Recognition of ferrous iron transport protein A by an antibody Fv

A protein surface that mixes a few hydrophobic side chains with charges, amides and exposed backbone poses a double problem. A binder must cover the nonpolar groups while replacing the hydrogen bonds that their polar neighbours make with water. Ferrous iron transport protein A from Clostridiaceae presents such a surface to the antibody Fv considered here.

Target sequence: MMPLSFVNSGEVVEIIKIVGNENFVKRLMEMGFNTGSQVKMVKNSDGNLIVGLGEGRIVLGRAMAGKVMVSN

Starting Fv: VH: EVQLLESGGGLVQPGGSLRLSCAASGFTLGDYPMAWVRQAPGKGLEWVSLLMSESDTAYYADSVKGRFTISRDNSKNTLFLQMNRLRVEDTAVYFCVRNRSFPSLALGLWGRGTLVTVSS VL: DIQMTQSPSTLSASVGDRVTMTCRASQTLKKRLAWYQQKPGKAPKLLIYQASTLESGIPSRFSGSGSGTEFTLTISSLQPDDVATYYCQQASVISTFGLGTKVEIK

A model of the two together, with the target as the first chain:
Amino acid sequence: MMPLSFVNSGEVVEIIKIVGNENFVKRLMEMGFNTGSQVKMVKNSDGNLIVGLGEGRIVLGRAMAGKVMVSN
Amino acid sequence: EVQLLESGGGLVQPGGSLRLSCAASGFTLGDYPMAWVRQAPGKGLEWVSLLMSESDTAYYADSVKGRFTISRDNSKNTLFLQMNRLRVEDTAVYFCVRNRSFPSLALGLWGRGTLVTVSS
Amino acid sequence: DIQMTQSPSTLSASVGDRVTMTCRASQTLKKRLAWYQQKPGKAPKLLIYQASTLESGIPSRFSGSGSGTEFTLTISSLQPDDVATYYCQQASVISTFGLGTKVEIK
Repeated sequence: MMPLSFVNSGEVVEIIKIVGNENFVKRLMEMGFNTGSQVKMVKNSDGNLIVGLGEGRIVLGRAMAGKVMVSN
Repeated sequence: EVQLLESGGGLVQPGGSLRLSCAASGFTLGDYPMAWVRQAPGKGLEWVSLLMSESDTAYYADSVKGRFTISRDNSKNTLFLQMNRLRVEDTAVYFCVRNRSFPSLALGLWGRGTLVTVSS
Repeated sequence: DIQMTQSPSTLSASVGDRVTMTCRASQTLKKRLAWYQQKPGKAPKLLIYQASTLESGIPSRFSGSGSGTEFTLTISSLQPDDVATYYCQQASVISTFGLGTKVEIK
């Protein structure tokens, strides 16, 4: 298990859980970050991350991505 | 110059407590994941604990879980390891380590270590 | 827990030899493996992260390869300064080290 912020571009990982208060967790789950969902790291460089979730893409801040725990 | 300097090691009896400190200089400690790694005399490396920068989530090796607590004080730029209910097998040099914050959790910057001896 | 198995435990070679040591994980790490060098009385030093990326300031004779469960550290031409113990590490939030490979010169 590791933070999404440490996933390299091109890797596909599975969401295990979200760390944070109840409102933060709900917000991310509403965006599609549910346990068991697959996420593709599209871009992980300085600044924001771009992830693929379903057929959509989502821009995440590094601090926010650091609270999404994924498979190794 | 970027440095980590551990202190607080020493001789302690089994069942005792000790608090290690790690002073960071040349960088903001709270911006990086921070770890403790230990090495018993003549033995290999053993990962002990990790404190994340973003969430303040802490992780522990099973051998120390419930006995050790990792923490930091950002105003002092200092990492701590509170060690309670110490055992003889906790005897080791304890290294403070700054993890890389991207793209890997590899252990990039190491302190000199501080010796903890648990003995009757 | 992920178990890390390093081999050999001790390796003797001559100056100039190509030296290879291995690290095996009980579960896939993808590329989340790091290699460290430690000389007696000193703190470890990061050599390689993400299986094959050379850390800044490390000589180019060091290289890493592998992914998944099997990883290799290679020293292309062994130098006297390379006498040390080498550790592999599963680089995750819960981390483990191999037991080390001690490299000696004949």

Nothing here is measured in a laboratory: the structures and the effect of every change are computed predictions. Antibody residues are marked HC (heavy chain) or LC (light chain), and unmarked residues belong to the target. Numbering is sequential along each chain and follows no antibody scheme.

At the start, HC Phe102 in CDR-H3 rests against Asn44, Ser45 and Arg62, and HC Leu105 against Phe6. In CDR-L1, LC Lys30 hydrogen-bonds to the backbone of Val12 and Asn72, while LC Arg32 contacts Met2 and forms a salt bridge with Glu11. CDR-L2 reaches Asn8, and CDR-L3 meets both ends of the target chain.

1. HC Phe102→Lys with LC Arg32→Tyr makes predicted affinity fall sharply from that of the starting design. The pair removes both the aromatic ring lying against Arg62 and the charge that pairs with Glu11. The resulting complex cannot be modelled reliably, so the new contacts are unknown and neither mutation can be blamed alone. Both are dropped.

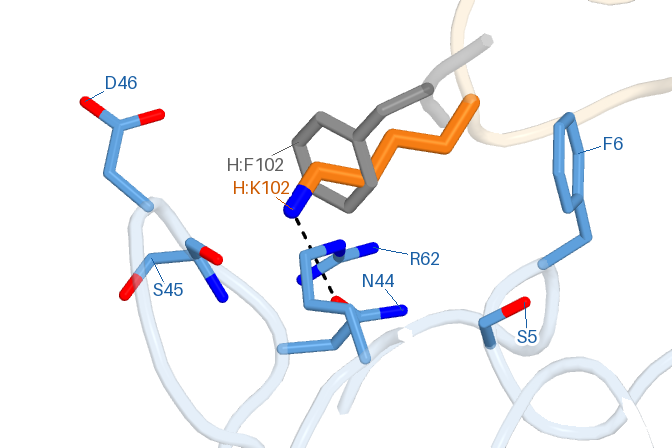
HC Phe102→Lys near Asn44, Ser45 and Arg62, with the old side chain gray, the new one orange and target residues blue. In every panel, a dashed line is a polar contact in that particular model; the text follows the consensus of the predictions, so the two can differ.

2. HC Pro103→Thr, LC Ala91→Asn and LC Ser92→Ala leave predicted affinity about the same. Where the proline only grazes Phe6 and Asn8, threonine lies against Asn44, Ser45 and Arg62. LC Ala92, lacking a hydroxyl, gives up hydrogen bonds to Asn72 and the Met1 backbone, and LC 91 makes no lasting contact in either form. Gain and loss may cancel, and the starting design stays.

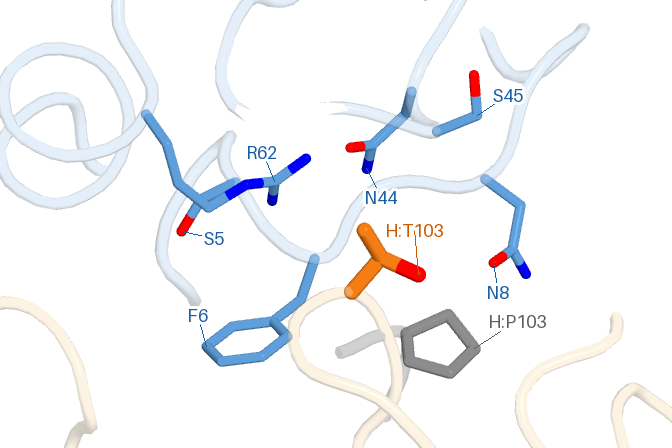
HC Pro103→Thr with Phe6, Asn8, Asn44, Ser45 and Arg62.

3. LC Lys30→Ser with LC Arg32→Tyr is predicted to weaken binding. The short serine still touches Asn72 but loses lysine's bonds to the target backbone. Tyrosine contacts Met2 and Asn72 and bonds to the Phe6 backbone, at the cost of the Glu11 salt bridge. LC Gln50 also loses its bond to Asn8. The polar losses probably outweigh the gains, and the pair is discarded.

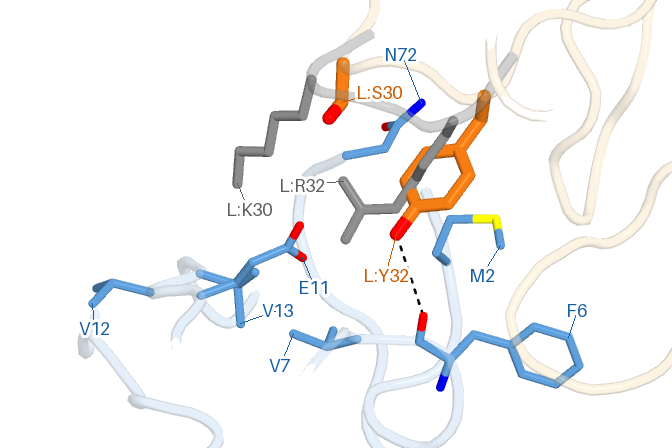
LC Arg32→Tyr and LC Lys30→Ser with Met2, Phe6, Glu11, Val12 and Asn72.

4. With HC Ser101→Leu, LC Lys30→Thr and LC Gln50→Leu, the modelled interaction gets weaker. Threonine hydrogen-bonds to Asn72 but no longer reaches Val12, and leucine cannot replace the glutamine amide's bond to Asn8. HC 101 only brushes Phe6 before and after. The lost hydrogen bonds are a plausible cause, and none of the mutations is kept.

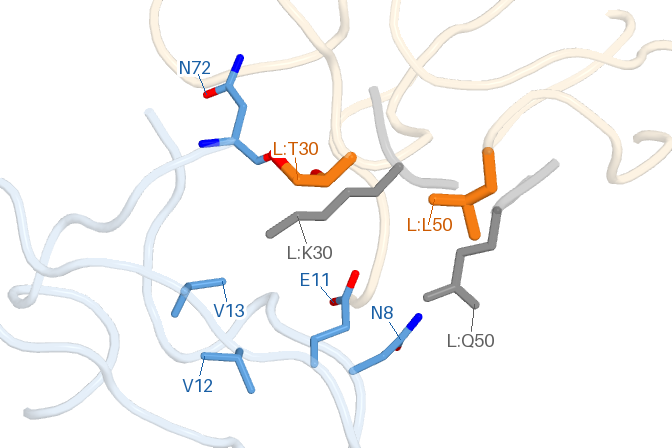
LC Lys30→Thr and LC Gln50→Leu with Asn8, Val12 and Asn72.

5. HC Pro33→Val, HC Phe102→Lys and HC Pro103→Thr increase predicted affinity. Valine in CDR-H1 turns a glancing contact with Phe6 into hydrophobic packing. HC Lys102 lies along Arg62 and hydrogen-bonds to it through its own backbone, while HC Thr103 takes over phenylalanine's contact with Ser45. HC Met52 also gains Pro3. Removing the prolines may let the loops settle closer, though the contributions cannot be separated. This becomes the best design so far.

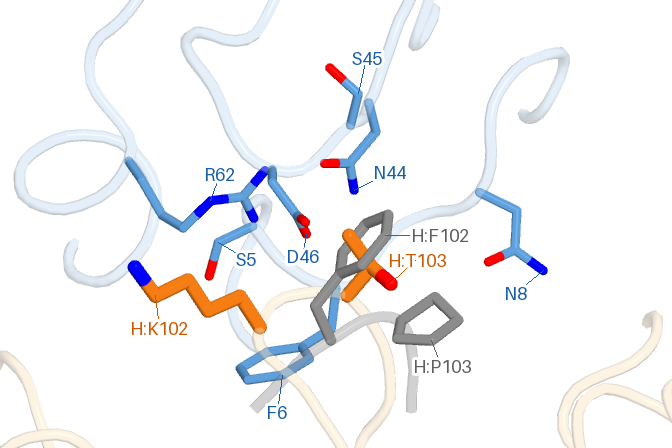
HC Phe102→Lys and HC Pro103→Thr with Phe6, Asn44, Ser45 and Arg62.

6. HC Ser53→Tyr, a lone mutation in CDR-H2, is predicted to strengthen binding. Serine has no lasting contact, whereas the tyrosine ring fits against Phe6 and the helical residues Arg62 and Gly66. The new side chain also hydrogen-bonds to Ser5 and the backbone of Arg62 and Gly66. A ring tipped with a hydroxyl appears well matched to this mixture of nonpolar surface and peptide groups. The mutation is carried forward.

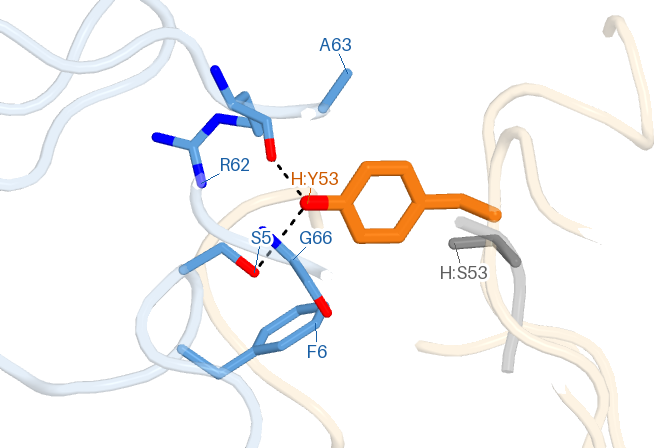
HC Ser53→Tyr with Ser5, Phe6, Arg62 and Gly66.

7. After HC Tyr53→Ser, HC Lys102→Gly and HC Thr103→Pro, predicted affinity falls steeply. The tyrosine's entire network disappears, glycine loses the hold on Arg62, and proline keeps Asn44 but not Ser45. Trial 6 suggests that the missing tyrosine explains part of the fall, with the CDR-H3 changes perhaps adding to it. The best design so far is unchanged.

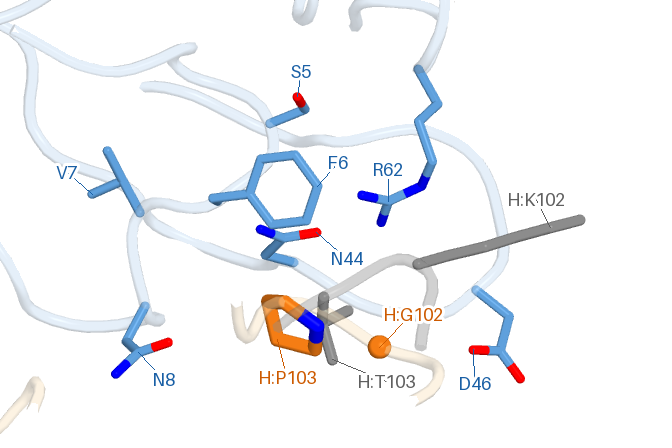
HC Thr103→Pro and HC Lys102→Gly with Phe6, Asn44 and Arg62.

8. HC Tyr53→Leu, HC Leu105→Phe and LC Arg32→Thr greatly decrease predicted affinity. No dependable binding geometry emerges, so any explanation rests on the old contacts. Leucine lacks the tyrosine hydroxyl, threonine cannot form a salt bridge with Glu11, and phenylalanine may crowd Phe6. The set is rejected.

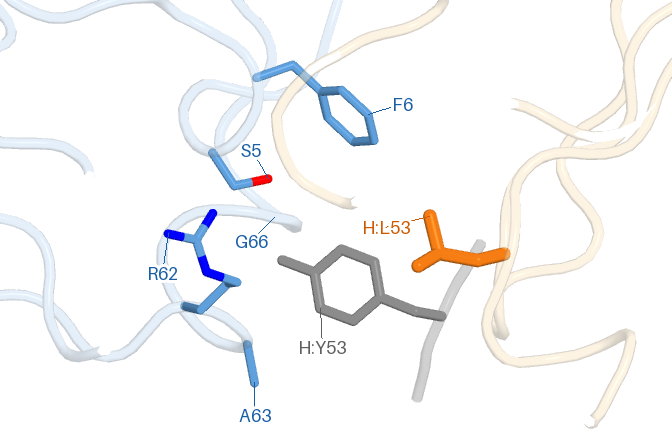
HC Tyr53→Leu with Ser5, Phe6, Arg62 and Gly66.

9. With HC Glu54→Gly and HC Tyr59→Arg, the modelled interaction gets much weaker. Both CDR-H2 positions are peripheral: glycine loses a faint contact with Ala63, and arginine grazes Met1 as tyrosine does. Nearby, however, HC Tyr53 lets go of Arg62 and HC Met52 of Gly66. The damage may therefore be indirect, through a change in loop shape or flexibility. Neither mutation is kept.

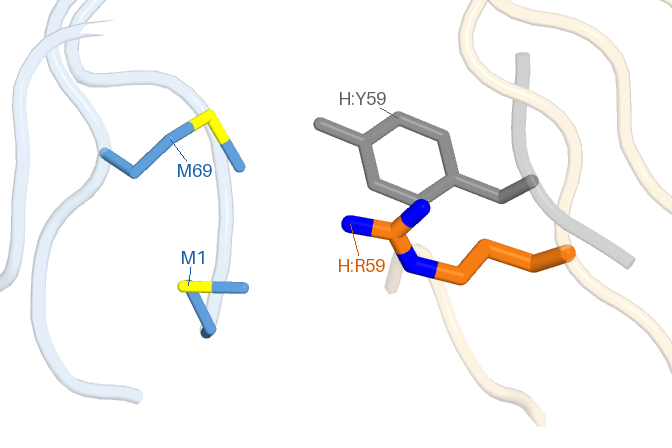
HC Tyr59→Arg with Met1 and Met69.

10. HC Glu54→Met, HC Lys102→Met and HC Leu105→Ile hold predicted affinity roughly level. HC Met54 sits more firmly on Ala63, and isoleucine preserves the Phe6 contact. HC Met102 adds Asp46 while retaining both the packing and the backbone hydrogen bond with Arg62, which suggests that lysine's charge is dispensable. The extra contacts bring no clear advantage, and the mutations are not adopted.

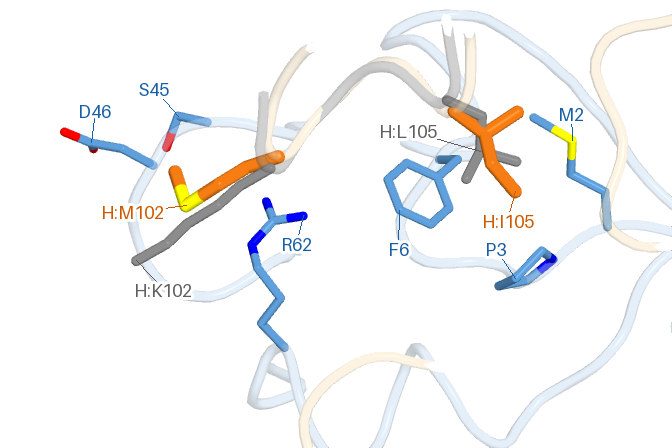
HC Lys102→Met and HC Leu105→Ile with Phe6, Asp46 and Arg62.

11. HC Leu105→Tyr, LC Ala91→Thr and LC Ser92→Asn are predicted to weaken binding severely. The new tyrosine still contacts Phe6, but HC Tyr53 loses its packing against Phe6 and Gly66, possibly because the added ring competes for space. LC Asn92 loses serine's bond to the Met1 backbone, and LC Thr91 merely skims Phe6. All are discarded.

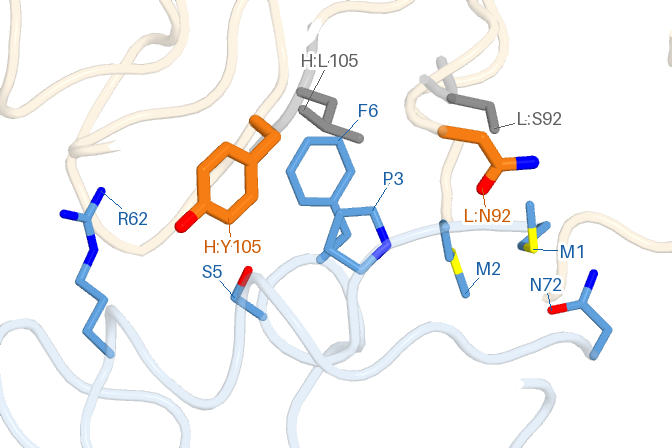
HC Leu105→Tyr and LC Ser92→Asn with Met1, Met2 and Phe6.

12. HC Tyr59→Arg with LC Ala91→Gln decreases predicted affinity. Arginine keeps the same faint contacts with Met1 and Met69, and glutamine loses only a marginal one with Met2. The contacts do not explain the result, although HC Arg59 is also present in the unfavorable pair of trial 9. The best design so far stands.

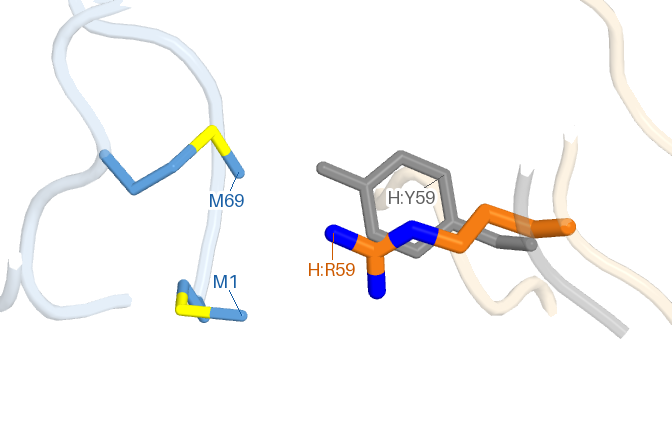
HC Tyr59→Arg beside Met1 and Met69.

13. With HC Thr57→Asp and LC Lys30→Arg, predicted affinity rises. In CDR-H2, a threonine that hardly reaches Val19 gives way to an aspartate that forms a salt bridge with Lys67. LC Arg30 retains lysine's bonds to the Val12 and Asn72 backbone and adds a salt bridge with Glu11. Better charge pairing is the likely reason, though either mutation could dominate. Both are carried forward.

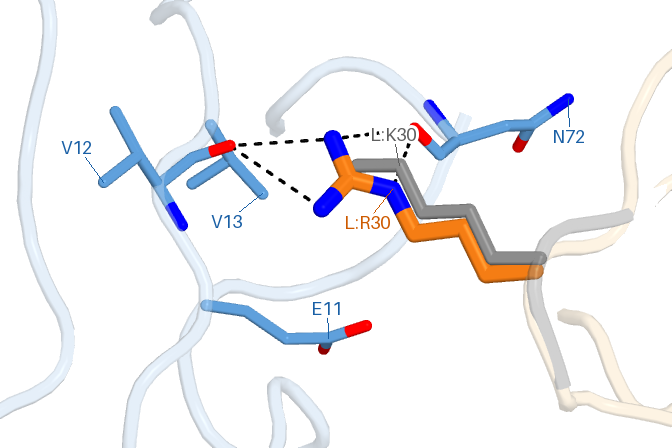
LC Lys30→Arg with Glu11, Val12 and Asn72.

14. HC Ser104→Ile makes no appreciable difference to predicted affinity. Either side chain at this CDR-H3 position only brushes Phe6, so the added hydrophobic surface apparently finds little to cover. Serine is retained.

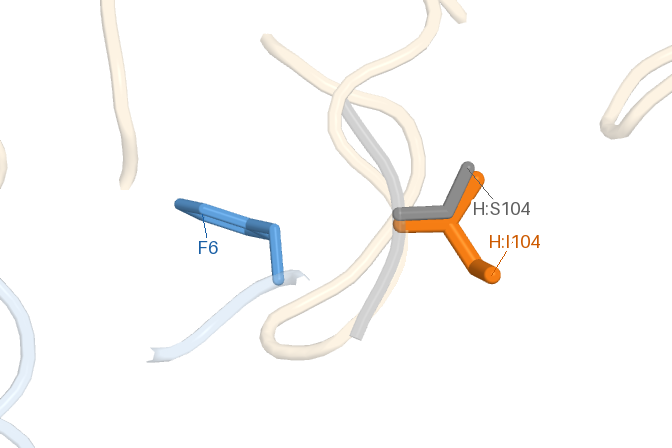
HC Ser104→Ile with Phe6.

15. HC Leu105→Arg with LC Val93→Ile brings a large fall in predicted affinity. Isoleucine keeps Pro3 and adds Met69. Arginine stays against Phe6 but loses leucine's contact with Met2, while HC Tyr53 loses Phe6 and its bonds to the helix backbone. A long, charged side chain in this nonpolar cluster plausibly disturbs its neighbours. The pair is dropped.

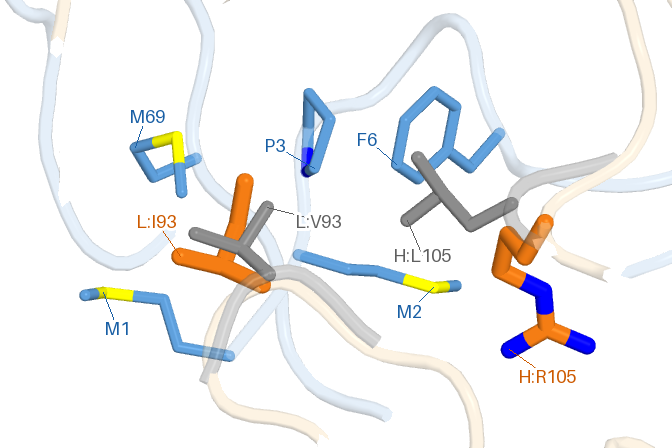
LC Val93→Ile and HC Leu105→Arg with Met2, Pro3, Phe6 and Met69.

16. With LC Arg30→His, LC Arg32→Tyr and LC Ala91→Gln, the modelled interaction gets stronger. The arginine salt bridges to Glu11 go, but LC Lys31 now lies against Glu11 and Asn8. Histidine contacts Val13, Ser71 and Asn72, hydrogen-bonding to Ser71 and, backbone to backbone, to Asn72. Tyrosine spans Met2 and Asn72 and bonds to the Asn8 backbone, while the backbone of LC Gln91 bonds to Asn72. LC Tyr32 and LC Gln91 also occur in earlier unfavorable sets, so their value probably depends on their neighbours. All three mutations are kept.

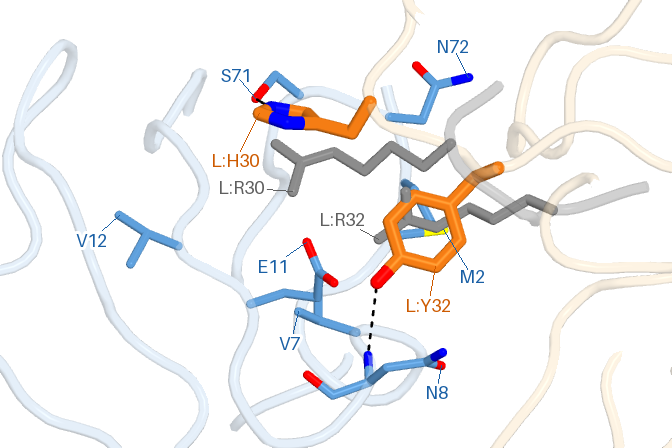
LC Arg32→Tyr and LC Arg30→His with Met2, Asn8, Glu11, Ser71 and Asn72.

17. HC Ser101→Thr leaves the modelled interaction essentially as it is. Like serine, threonine scarcely reaches Phe6, and the small shifts in packing elsewhere have no evident net effect. The mutation is not taken up.

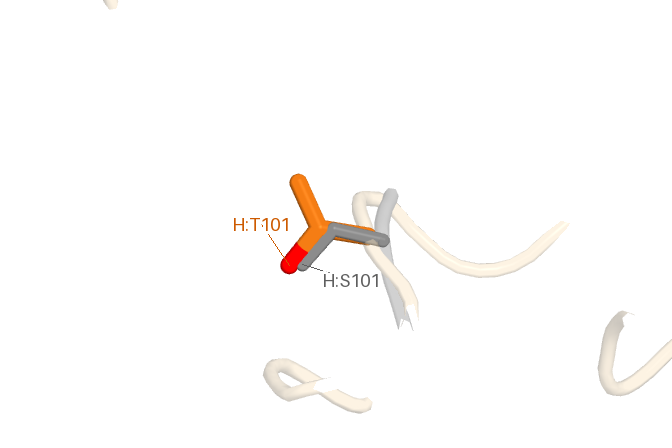
HC Ser101→Thr, with no target residue near enough to be drawn.

18. LC Leu29→Tyr, LC Lys31→His and LC Tyr32→Ser are predicted to weaken binding. LC Tyr29 maintains the Asn72 contact, but histidine loses lysine's salt bridge with Glu11. Serine keeps only a trace of contact with Met2 and none with Asn8 or Asn72. LC His30 also releases Val13 and Ser71, suggesting that CDR-L1 loosens as a unit. The mutations are discarded.

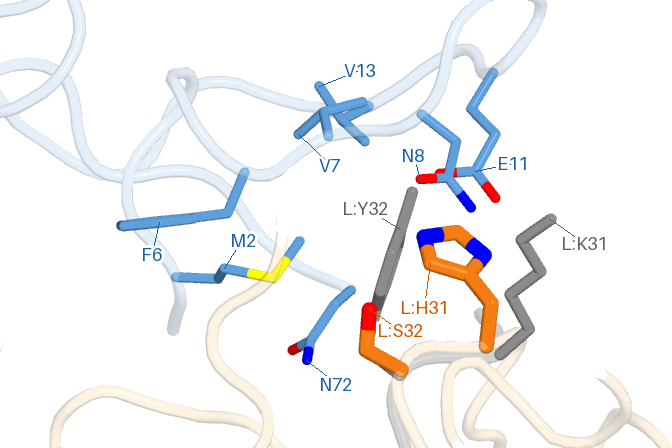
LC Lys31→His and LC Tyr32→Ser with Met2, Asn8, Glu11 and Asn72.

The best design overall is that of trial 16, with a confidently modelled interface and a predicted affinity far above that of the start. It carries HC Pro33→Val, Ser53→Tyr, Thr57→Asp, Phe102→Lys and Pro103→Thr on the heavy chain, and LC Lys30→His, Arg32→Tyr and Ala91→Gln on the light chain.

Final Fv: VH: EVQLLESGGGLVQPGGSLRLSCAASGFTLGDYVMAWVRQAPGKGLEWVSLLMYESDDAYYADSVKGRFTISRDNSKNTLFLQMNRLRVEDTAVYFCVRNRSKTSLALGLWGRGTLVTVSS VL: DIQMTQSPSTLSASVGDRVTMTCRASQTLHKYLAWYQQKPGKAPKLLIYQASTLESGIPSRFSGSGSGTEFTLTISSLQPDDVATYYCQQQSVISTFGLGTKVEIK

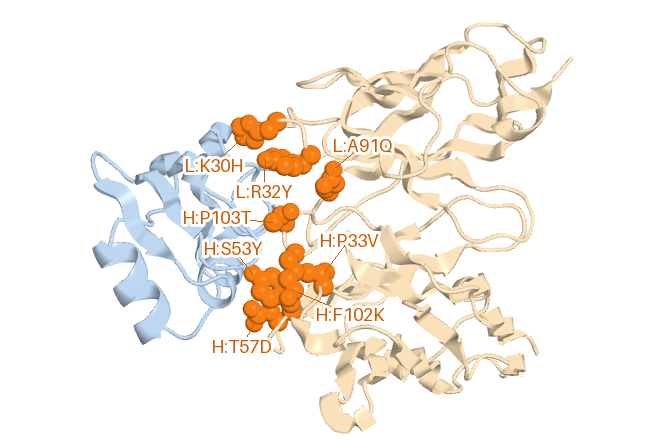
The final complex, with the target pale blue, the Fv pale orange and side chains that differ from the start as orange spheres.

The predictions favor a binder that surrounds Phe6 with moderately sized aliphatic side chains, valine at HC 33 and leucine or isoleucine at HC 105, together with tyrosine at HC 53. That tyrosine joins nonpolar packing to hydrogen bonds with Ser5 and the helix backbone, and it is the only gain traced to a single mutation. Around this centre, they favor aspartate at HC 57 opposite Lys67, a long flexible residue at HC 102 along Arg62, and threonine at HC 103 against Asn44 and Ser45.

On the light chain, the favored arrangement encloses Asn72 with LC His30, LC Tyr32 and hydrogen bonds from CDR-L3. It keeps a positive partner for Glu11 in LC Lys31, an amide for Asn8 in LC Gln50, and a small hydroxyl for the Met1 backbone in LC Ser92.

The predictions argue against losing HC Tyr53, placing an aromatic or arginine at HC 105, introducing glycine at HC 54 or HC 102 or arginine at HC 59, and shrinking LC 30 or LC 32 to serine or threonine. Apart from the value of HC Tyr53, these cautions rest on mutations made in groups, so each is a likely liability whose cost may depend on the surrounding loop.